# Fitting an antibody to a ribonuclease P protein

One arginine, on a loop of the ribonuclease P protein component from Lentisphaerota, meets three acidic side chains at once in our starting complex. The binder is an antibody Fv, made of paired heavy-chain and light-chain variable domains. All structures and binding effects here are computed; none has been measured.

Target sequence: MGRDPVQFGKATLKKEEKLCLHSEFDYVRCSGREFPGRLMLMVVAESPNPSGGIPRFGVICSRRFSGKAVIRNRARRLIKESFRLIKNNIRPCNVLFITRKALLGKKLLDVQKEMMYLLAKANFWIKND

Starting antibody: VH: QVQLVQSGAEVRKPGASVTVSCKTSGYTFTDQEMVWVRQAPGQGLEWMGVILVEDGRAYFAQKFKGRVTLTRDTSTSTVFMELSSLRSDDTAIYYCARESIPTKRPYFYEYIDFWGQGTLVTVSS VL: DIVMTQSPLSLPVTPGEAASISCRSSQSLEEILGYTYLDWYLQKPGQSPQLLIYLNSIRFTGVPHRFSGSGSGTEFTLKISRVEAEDVGVYYCMQDDDPPTFGQGTKVEIK

This is the structural model for those sequences.
């Protein structure tokens, strides 16, 4: 069924692949390009590490998305899992995903498809032939 | 230009239902969300709910769950708000309003940029 | 739900003078990427509301520069540097959590 998420290579997500520090979020805010999608907004910047960057991500899921923490945590997991499954096809970058209301009730495949589309639009997607 | 044109005023008795329509023009109907806000006479604004126009899913303030239904008809670019089990304190002007992404940075926000003219619903015995 | 409390509720002003409208939230509002999800609206007499300020500080398209927004945490302010006759109406703040909630309004009128 074409509804299953696609996994691209090694899918283990490492701690260094997450943006953690306030300064890292500020870097993406100040240096990044914004790509709005239906389910999420993507803000992506070139890796600040010129010699060995990896794709690194952060998720912003505010109370505007939902006042219920359980719902916000599920949305964060969907974004995290989507990134994990496709990260090996992403060029080095620092990227933030901001959830939008339309993501409510969506499934992993839906999130993955849009994430791949936005990354391709931003020229951070690595095609496999 | 963007226009939101609402149906005319309605009078209902307690216990009845009412439907207010909101016909849109001047933009791609399915690209934006539609918010409903009401204003009781001499009172402030109260957010009721939002419909995600593309797929028809709707979300409501807790106060209105179970009594409000939001739907749309993409062939006529029209959103509908139905309020059931009407009470006298439901007397208000009901507004549809478009929620959209800004035209300049930052794009990570959605704001309410255009409002319909409002529809007065009066509930009296 | 977050309660938004505006003060003053009525604000008579003399044209040309500055005006300041306060909005206080019952809990600290989220700040995302340096922005607070707080908007200001004006409802002129007999009209629908119109957006003035979004993300606390950004003027909506076409809004005169005499309008400015500021604040953080639980306290927010809309300032009008020189009030004009066309600025009369009721001003509302709105926080954009789930669900969004409005302040009770501040009626600005010429004295």
């Amino acid at each position: 069924m074409g509804r299953d998420p696609v996994q691209f290579g090694k899918a283990t997500l490492k701690k260094e692949e997450k943006l953690c520090l306030h300064s890292e979020f500020d870097y993406v805010r100040c240096s990044g390009r914004e790509f709005p999608g239906r389910l999420m907004l993507m803000v992506v910047a070139e890796s600040p590490n010129p010699s060995g960057g990896i794709p690194r991500f952060g998720v912003i899921c505010s109370r505007r998305f939902s006042g219920k923490a359980v719902i916000r945590n599920r949305a964060r997991r969907l974004i995290k899992e989507s990134f994990r499954l496709i990260k090996n096809n992403i060029r080095p970058c620092n990227v933030l995903f901001i959830t939008r209301k339309a993501l409510l009730g969506k499934k992993l495949l839906d999130v993955q498809k849009e994430m791949m589309y936005l990354l391709a639009k931003a020229n951070f997607w690595i095609k496999n032939d | 230009q963007v226009q939101l044109v609402q149906s005319g005023a309605e009078v209902r008795k307690p216990g009845a239902s009412v439907t207010v329509s909101c016909k849109t023009s001047g933009y791609t109907f399915t690209d934006q969300e539609m918010v409903w806000v009401r204003q009781a006479p001499g009172q402030g604004l109260e957010w009721m709910g939002v419909i995600l126009v593309e797929d028809g899913r709707a979300y409501f303030a807790q106060k209105f769950k179970g009594r409000v239904t939001l739907t749309r008809d993409t062939s006529t670019s029209t959103v509908f708000m139905e309020l059931s089990s009407l009470r006298s304190d439901d007397t208000a002007i009901y507004y549809c309003a478009r929620e959209s992404i800004p035209t300049k940075r930052p794009y990570f926000y959605e704001y309410i940029d255009f409002w319909g003219q409002g529809t007065l619903v009066t509930v009296s015995s | 739900d977050i309660v938004m409390t505006q003060s003053p509720l009525s604000l008579p002003v003399t044209p040309g003078e500055a005006a300041s409208i306060s909005c206080r939230s019952s809990q600290s509002l989220e700040e995302i990427l340096g922005y607070t999800y707080l908007d200001w609206y004006l409802q002129k007499p007999g009209q629908s509301p119109q957006l003035l300020i979004y993300l606390n500080s950004i003027r909506f398209t076409g809004v005169p520069h005499r309008f400015s927004g500021s604040g953080s945490g639980t306290e927010f302010t809309l300032k009008i540097s020189r009030v004009e006759a066309e600025d009369v109406g009721v001003y509302y703040c709105m926080q954009d959590d789930d669900p969004p909630t409005f302040g009770q309004g501040t009626k600005v009128e010429i004295k």

Numbering runs sequentially along each chain, without an antibody numbering scheme. That arginine is target Arg64, and the site is rich in other positive residues, including Arg38, Arg63, Arg100 and Lys101. It also offers acidic Glu34 and hydrophobic strand residues such as Leu41, Ile60 and Ile98. A script makes each variant from the working design, the best so far, beginning with the starting antibody.

Variant 1. Would light-chain Glu30Gln leave the antibody binding any differently? Result: no, essentially no differently in the prediction. In CDR-L1, both side chains rest against target Ser62 and Arg63 and hydrogen-bond to the Arg63 backbone, and glutamine adds a bond to Ser62. The negative charge therefore seems dispensable here. The working design keeps its glutamate.

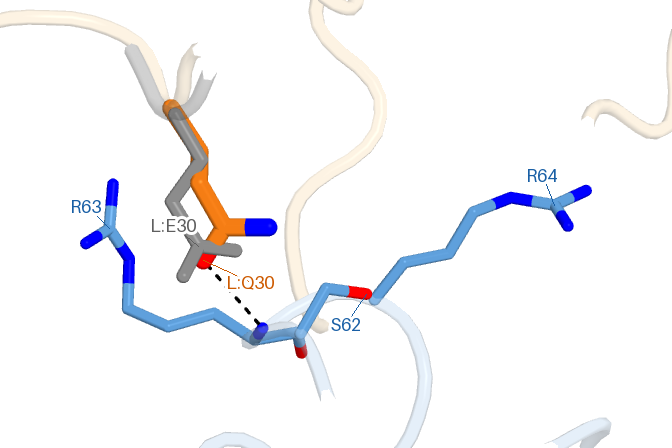
Light-chain Glu30Gln, with the old side chain in gray, the new one in orange, and target Ser62, Arg63 and Arg64 in blue. Each close-up shows one of several predicted models, with close polar atoms joined by dashes; the text counts only contacts that most of the models share.

Variant 2. Are heavy-chain Glu54Arg and light-chain Asp96Asn together a gain, a loss or a wash? Result: a large predicted loss. Heavy-chain Glu54 originally forms a salt bridge with target Arg38, and light-chain Asp96 forms one with target Arg64. The variant cannot be placed reliably, so its contacts are unknown. Removing two acids and adding an arginine plausibly spoils the charge match with this positive surface. Neither swap is kept.

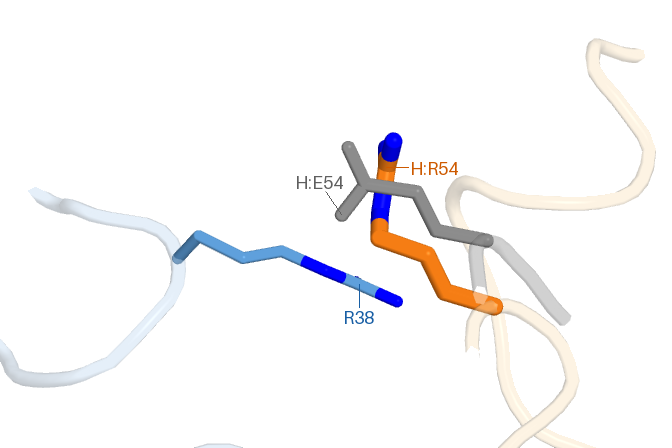
Heavy-chain Glu54Arg beside target Arg38.

Variant 3. What do heavy-chain Tyr109Phe and light-chain Leu33Tyr do to the interaction? Result: they are predicted to loosen it. Light-chain Leu33 lies against target Arg29 and Ile60, with a backbone hydrogen bond to Arg29; tyrosine retains only the packing against Arg29. Heavy-chain position 109 loses its faint contact with target Arg64, and heavy-chain Tyr107 loses its backbone bond to target Glu34. A ring may be too bulky for the leucine's place, though the swaps are not tested separately. Both are dropped.

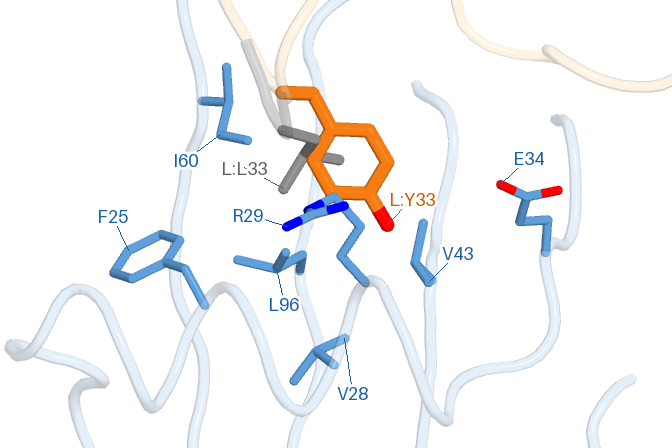
Light-chain Leu33Tyr among target residues including Arg29, Glu34, Val43 and Ile60.

Variant 4. In the model, do heavy-chain Glu54Val, Ile101Gly and Tyr107Pro tighten or loosen the complex? Result: they loosen the modelled complex greatly. The original residues meet target Arg38, Arg100 and Glu34 respectively, and no dependable arrangement emerges without them. Valine cannot form a salt bridge, glycine has no side chain to pack, and proline restricts the backbone and removes its hydrogen-bond donor. Any of these could contribute, and the working design stands.

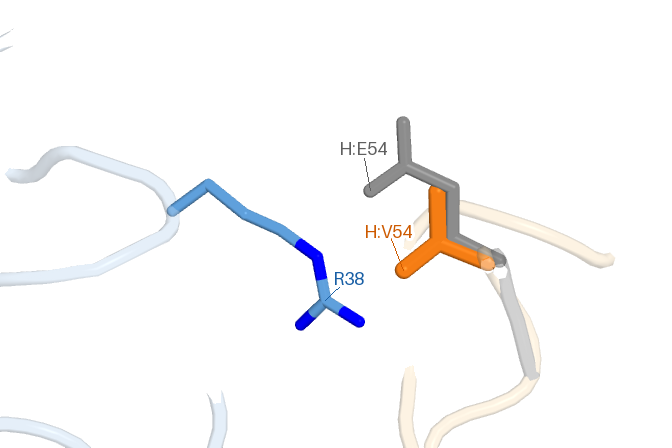
Heavy-chain Glu54Val near target Arg38, with the variant overlaid on the earlier design's pose.

Variant 5. Would light-chain Leu29Glu, Leu33Tyr and Gly34Lys change how the antibody binds? Result: yes, it is predicted to bind more weakly. Within CDR-L1, position 29 stops brushing target Arg63, while position 34 still only grazes target Arg29. The tyrosine stays against Arg29 but trades target Ile60 for Val43 and Ile98. Heavy-chain contacts shift too, with less packing on target Lys101. Both variants carrying this tyrosine fare worse, which casts suspicion on it without isolating it. All three swaps are discarded.

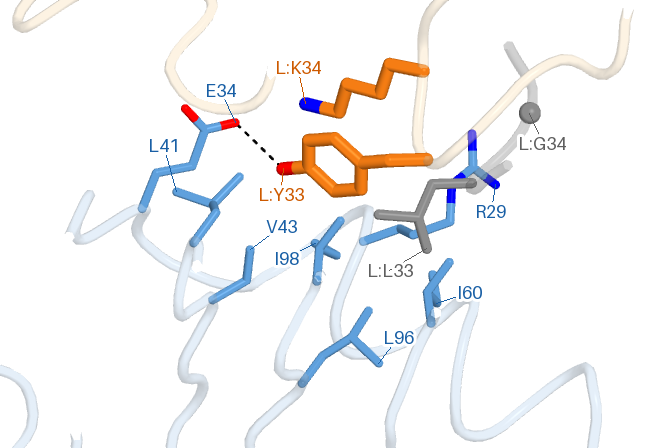
Light-chain Leu33Tyr and Gly34Lys with target residues including Arg29, Val43, Ile60 and Ile98.

Variant 6. A quick check on heavy-chain Glu33Tyr: gain, loss or wash? Result: a predicted gain. This CDR-H1 position gives up a salt bridge with target Arg38 and instead hydrogen-bonds to the backbone of target Ala102, in a helix. Heavy-chain Asp31 takes over the bridge to Arg38, and heavy-chain Arg105 settles against target Glu34. The likely benefit is that tyrosine reaches a new partner while a neighbor covers the old one. The swap enters the working design.

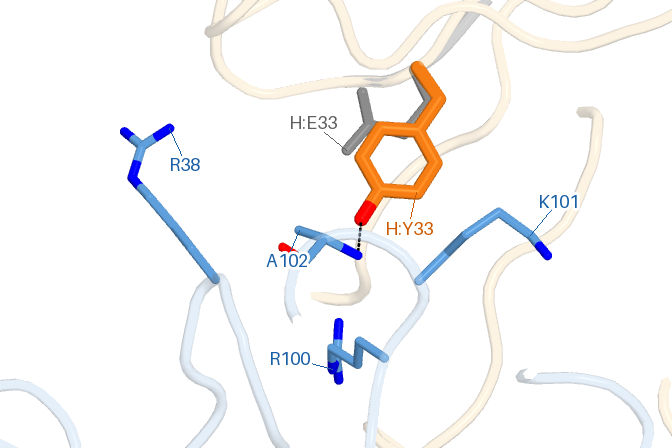
Heavy-chain Glu33Tyr with target Arg38, Arg100, Lys101 and Ala102.

Variant 7. What happens to the interaction with heavy-chain Pro102Val and Arg105Gly plus light-chain Glu30Trp? Result: it loosens sharply in the prediction. Beforehand, the proline has no consistent target contact, the arginine leans on target Glu34, and the glutamate sits against target Ser62 and Arg63. The new contacts are too uncertain to read. Losing proline and gaining glycine may make CDR-H3 floppier, and tryptophan may crowd the target loop. None is carried forward.

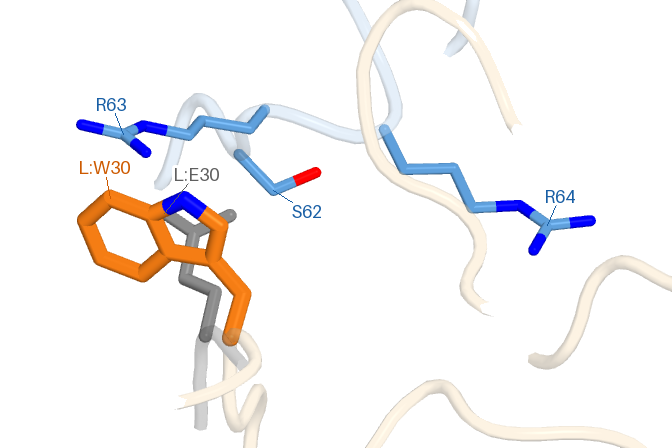
Light-chain Glu30Trp beside target Ser62, Arg63 and Arg64.

Variant 8. Do heavy-chain Tyr59Arg and Ile101Ala, with light-chain Leu33Ile, tighten or loosen the complex? Result: neither; predicted binding is about the same. Heavy-chain position 59 keeps target Leu104, leaves Lys101 and bonds to the backbone of Phe65. The alanine only skims target Arg100, where isoleucine packed, and light-chain position 33 holds target Arg29 while exchanging Ile60 for Ile98. New contacts, including a salt bridge from heavy-chain Glu99 to target Lys101, may offset lost hydrogen bonds to target Ala102 and Glu34. The working design is unchanged.

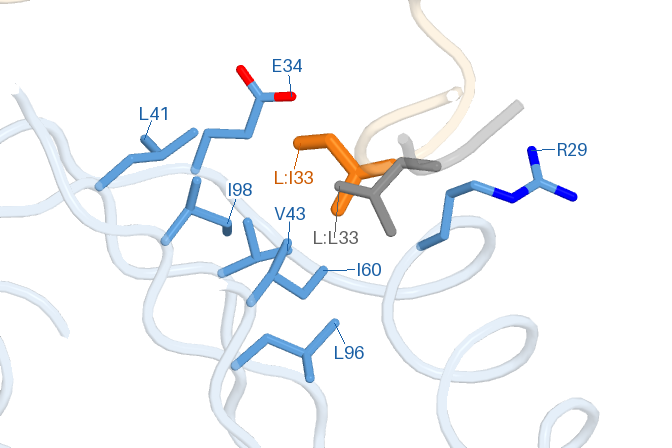
Light-chain Leu33Ile among target residues including Arg29, Ile60 and Ile98.

Variant 9. Would light-chain Leu29Glu alone make any difference to binding? Result: essentially none is predicted. Leucine and glutamate both make only glancing contact with target Arg63, and no salt bridge appears. Merely placing an acid near an arginine seems insufficient, and the leucine stays.

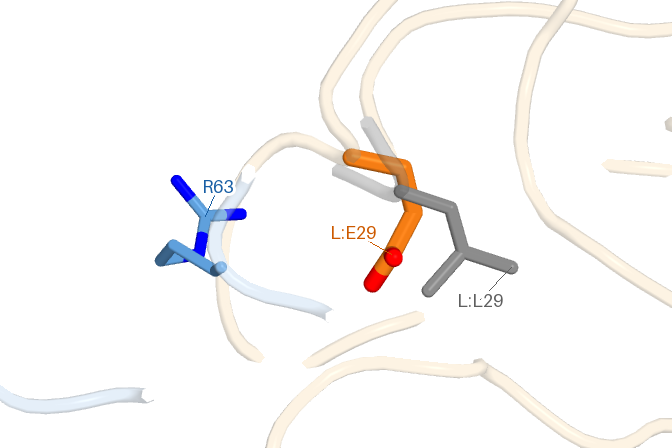
Light-chain Leu29Glu near target Arg63.

Variant 10. Gain, loss or wash for heavy-chain Ile101Arg and Tyr107Arg? Result: a computed gain. In CDR-H3, Arg107 keeps the tyrosine's packing and backbone bond with target Glu34, then adds a salt bridge and a hydrogen bond to that residue's backbone. Heavy-chain position 101 shifts its packing from target Arg100 to Pro36, though its new charge lies close to Arg100. Heavy-chain Asp31 loses its bridge to target Arg38. Pairing with Glu34 plausibly outweighs these costs, but neither swap can claim the credit alone. Both join the working design.

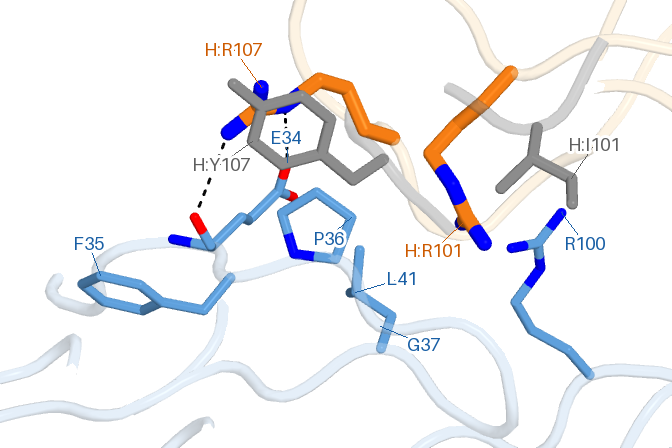
Heavy-chain Tyr107Arg and Ile101Arg with target residues including Glu34, Pro36, Gly37 and Arg100.

Variant 11. How do heavy-chain Tyr33Leu and Arg107Gly affect the interaction? Result: they are predicted to loosen it severely. The tyrosine lies against target Lys101 and bonds to the Ala102 backbone, while the arginine holds target Glu34 in several ways. No trustworthy placement is found for the variant. Leucine lacks a hydroxyl and glycine lacks a charged side chain, so two attachment points probably suffer at once. Both swaps are set aside.

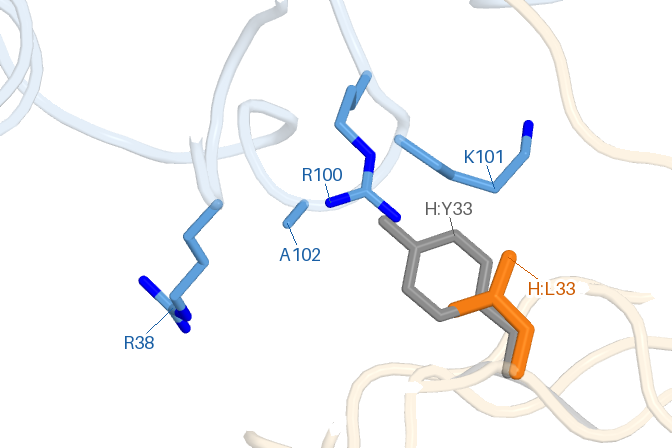
Heavy-chain Tyr33Leu overlaid on the earlier design's pose, with target Arg38, Arg100, Lys101 and Ala102.

Variant 12. Does light-chain Tyr37Glu tighten or loosen the modelled complex? Result: neither; it is expected to hold about as well. Glutamate rests against target Arg64 as tyrosine does, without forming a salt bridge. That arginine already has acidic partners, which may leave little for another to add. The swap is not adopted.

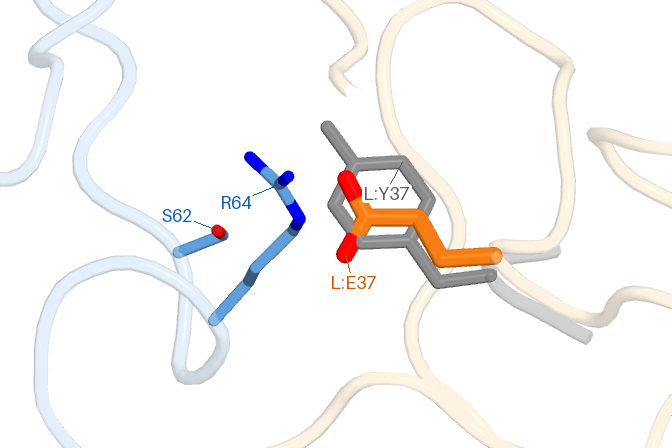
Light-chain Tyr37Glu beside target Ser62 and Arg64.

Variant 13. Would the antibody bind differently with heavy-chain Arg57Trp and Tyr109Asp? Result: yes, far more weakly by prediction. Despite nearby positive charges, heavy-chain Arg57 hydrogen-bonds to the backbones of target Ala102 and Leu104. Heavy-chain Tyr109 lies against target Arg64. The variant's geometry is unresolved, but tryptophan would struggle to reproduce both bonds, and aspartate offers much less packing surface than tyrosine. The working design keeps both earlier residues.

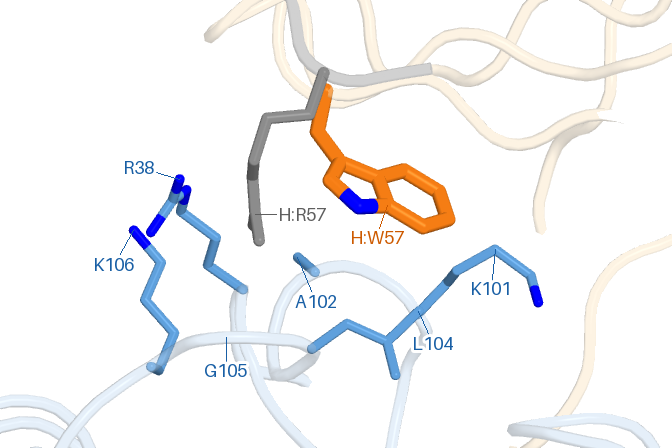
Heavy-chain Arg57Trp overlaid on the earlier design's pose, near target Arg38, Ala102, Leu104 and Lys106.

Variant 14. Do heavy-chain Tyr109Asn and Glu110Tyr amount to a gain, a loss or a wash? Result: a large computed loss. Both original residues engage target Arg64, and the glutamate forms salt bridges with both Arg64 and Arg100. After the swaps the antibody sits differently, with the new tyrosine against target Pro36 and the asparagine just brushing it. Losing an acid that links two target arginines is a plausible cause, though it is not isolated. Neither swap stays.

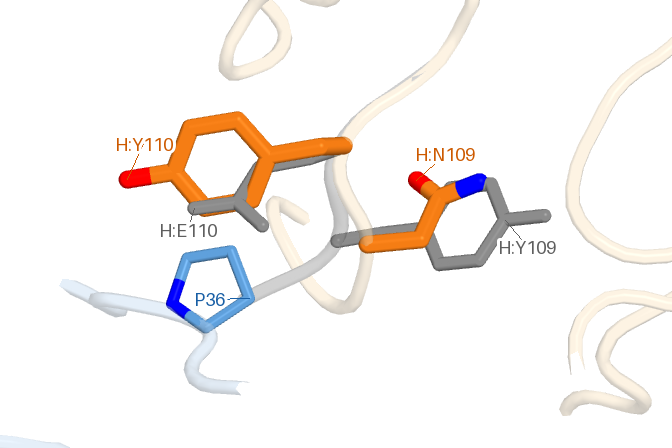
Heavy-chain Glu110Tyr and Tyr109Asn near target Pro36, with the old binder overlaid on the new pose.

Variant 15. What does heavy-chain Val53Pro, with light-chain Tyr37Glu and Asp96Asn, do to the interaction? Result: the combination is predicted to tighten it. Light-chain Asn96 still touches target Arg64 but gives up the salt bridge, and light-chain Glu37 now forms one. Heavy-chain position 53 makes no lasting target contact either way, although proline might shape CDR-H2. Elsewhere in the heavy chain, Asp55 gains a bridge to target Lys106, Val50 meets target Lys101, and the backbone bond to Arg64 passes from Glu110 to Phe108, while Glu99 loses its bridge to that arginine. Since Tyr37Glu alone is neutral, the benefit seems to need at least one of its companions. All three enter the working design.

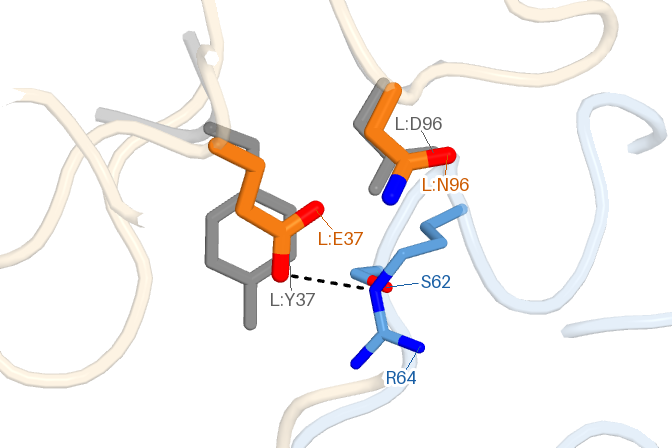
Light-chain Tyr37Glu and Asp96Asn with target Ser62 and Arg64.

Variant 16. In the model, do heavy-chain Arg101Lys and Phe108Leu tighten or loosen the complex? Result: the modelled complex loosens greatly. In the working design, the arginine lies against target Pro36 and Arg100 and bonds to the Gly37 backbone, while the phenylalanine covers target Leu41 and Ile98. The variant yields no reliable structure of the complex. Charge and hydrophobic character are preserved, so shape or hydrogen-bonding reach probably matters at one position or both. The swaps are dropped.

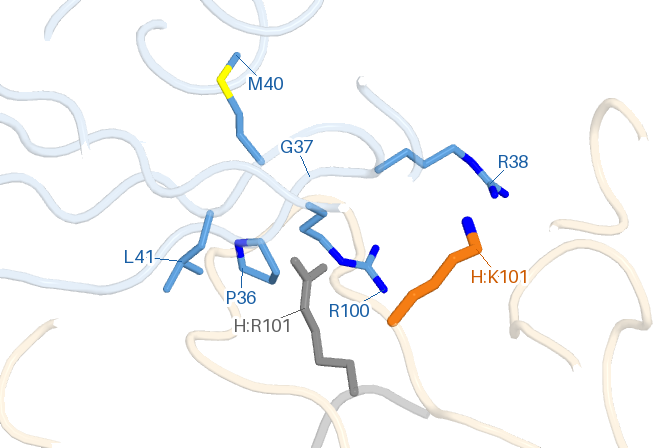
Heavy-chain Arg101Lys overlaid on the earlier design's pose, near target Pro36, Gly37 and Arg100.

Variant 17. Would heavy-chain Tyr33Asn and Arg101Pro alter binding? Result: yes, it is predicted to be far weaker. Asparagine bonds to target Arg38 in place of the tyrosine's contacts with Lys101 and Ala102. Proline keeps target Arg100 but loses Pro36 and Gly37. Heavy-chain Glu110 also loses its bridge to Arg100. These replacements seem unable to sustain the surrounding contact network, and neither is kept.

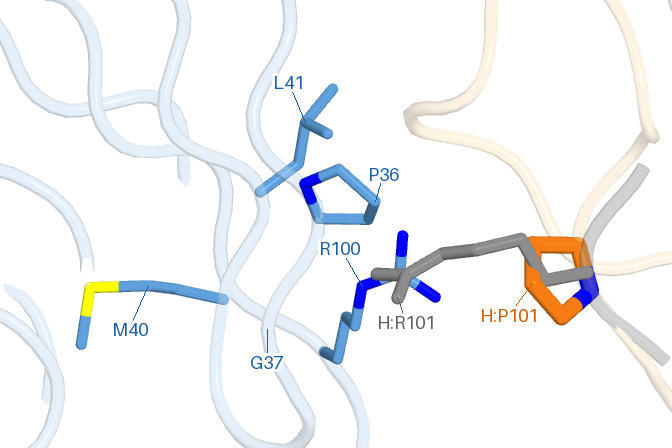
Heavy-chain Arg101Pro with target Pro36, Gly37, Met40, Leu41 and Arg100.

The best design overall is variant 15, predicted to bind far better than the start and with a confidently modelled interface. It carries heavy-chain Glu33Tyr, Val53Pro, Ile101Arg and Tyr107Arg, plus light-chain Tyr37Glu and Asp96Asn.

Final antibody: VH: QVQLVQSGAEVRKPGASVTVSCKTSGYTFTDQYMVWVRQAPGQGLEWMGVILPEDGRAYFAQKFKGRVTLTRDTSTSTVFMELSSLRSDDTAIYYCARESRPTKRPRFYEYIDFWGQGTLVTVSS VL: DIVMTQSPLSLPVTPGEAASISCRSSQSLEEILGYTELDWYLQKPGQSPQLLIYLNSIRFTGVPHRFSGSGSGTEFTLKISRVEAEDVGVYYCMQNDDPPTFGQGTKVEIK

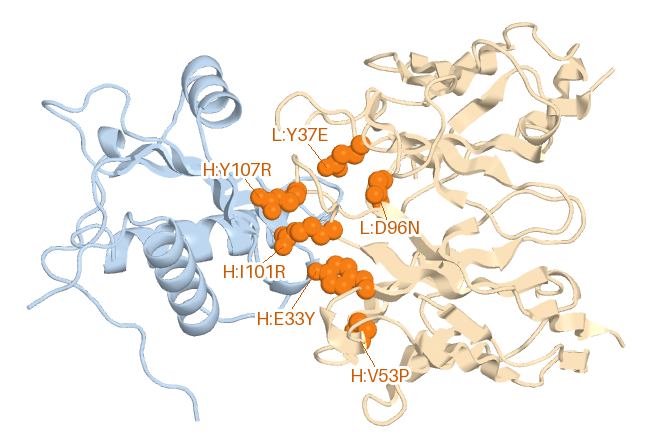
The whole final complex, with the target in pale blue, the antibody in pale orange, and side chains that differ from the start as orange spheres.

What does this target want from a binder? The predictions favor charges matched to particular partners. Target Arg64 pairs with heavy-chain Glu110 and light-chain Glu37, with neutral light-chain Asn96 alongside. Heavy-chain Asp31 and Glu54 meet target Arg38, and light-chain Asp97 meets target Arg63. Positive as the site is, its Glu34 accommodates arginines at heavy-chain positions 105 and 107.

The predictions also favor reach and fit. Tyrosine at heavy-chain position 33, spanning to target Lys101 and Ala102, is the one gain shown by a single swap. The favored design has arginine at heavy-chain position 101, phenylalanine at heavy-chain position 108 over the hydrophobic strands, and an aliphatic side chain at light-chain position 33.

The cautions come from combined swaps, so they are less certain for any one position. The predictions argue against tyrosine at light-chain position 33, removing the acids at heavy-chain positions 54 and 110, and cutting contacting CDR-H3 residues down to glycine. Even swaps that look conservative can carry a large predicted cost in that loop.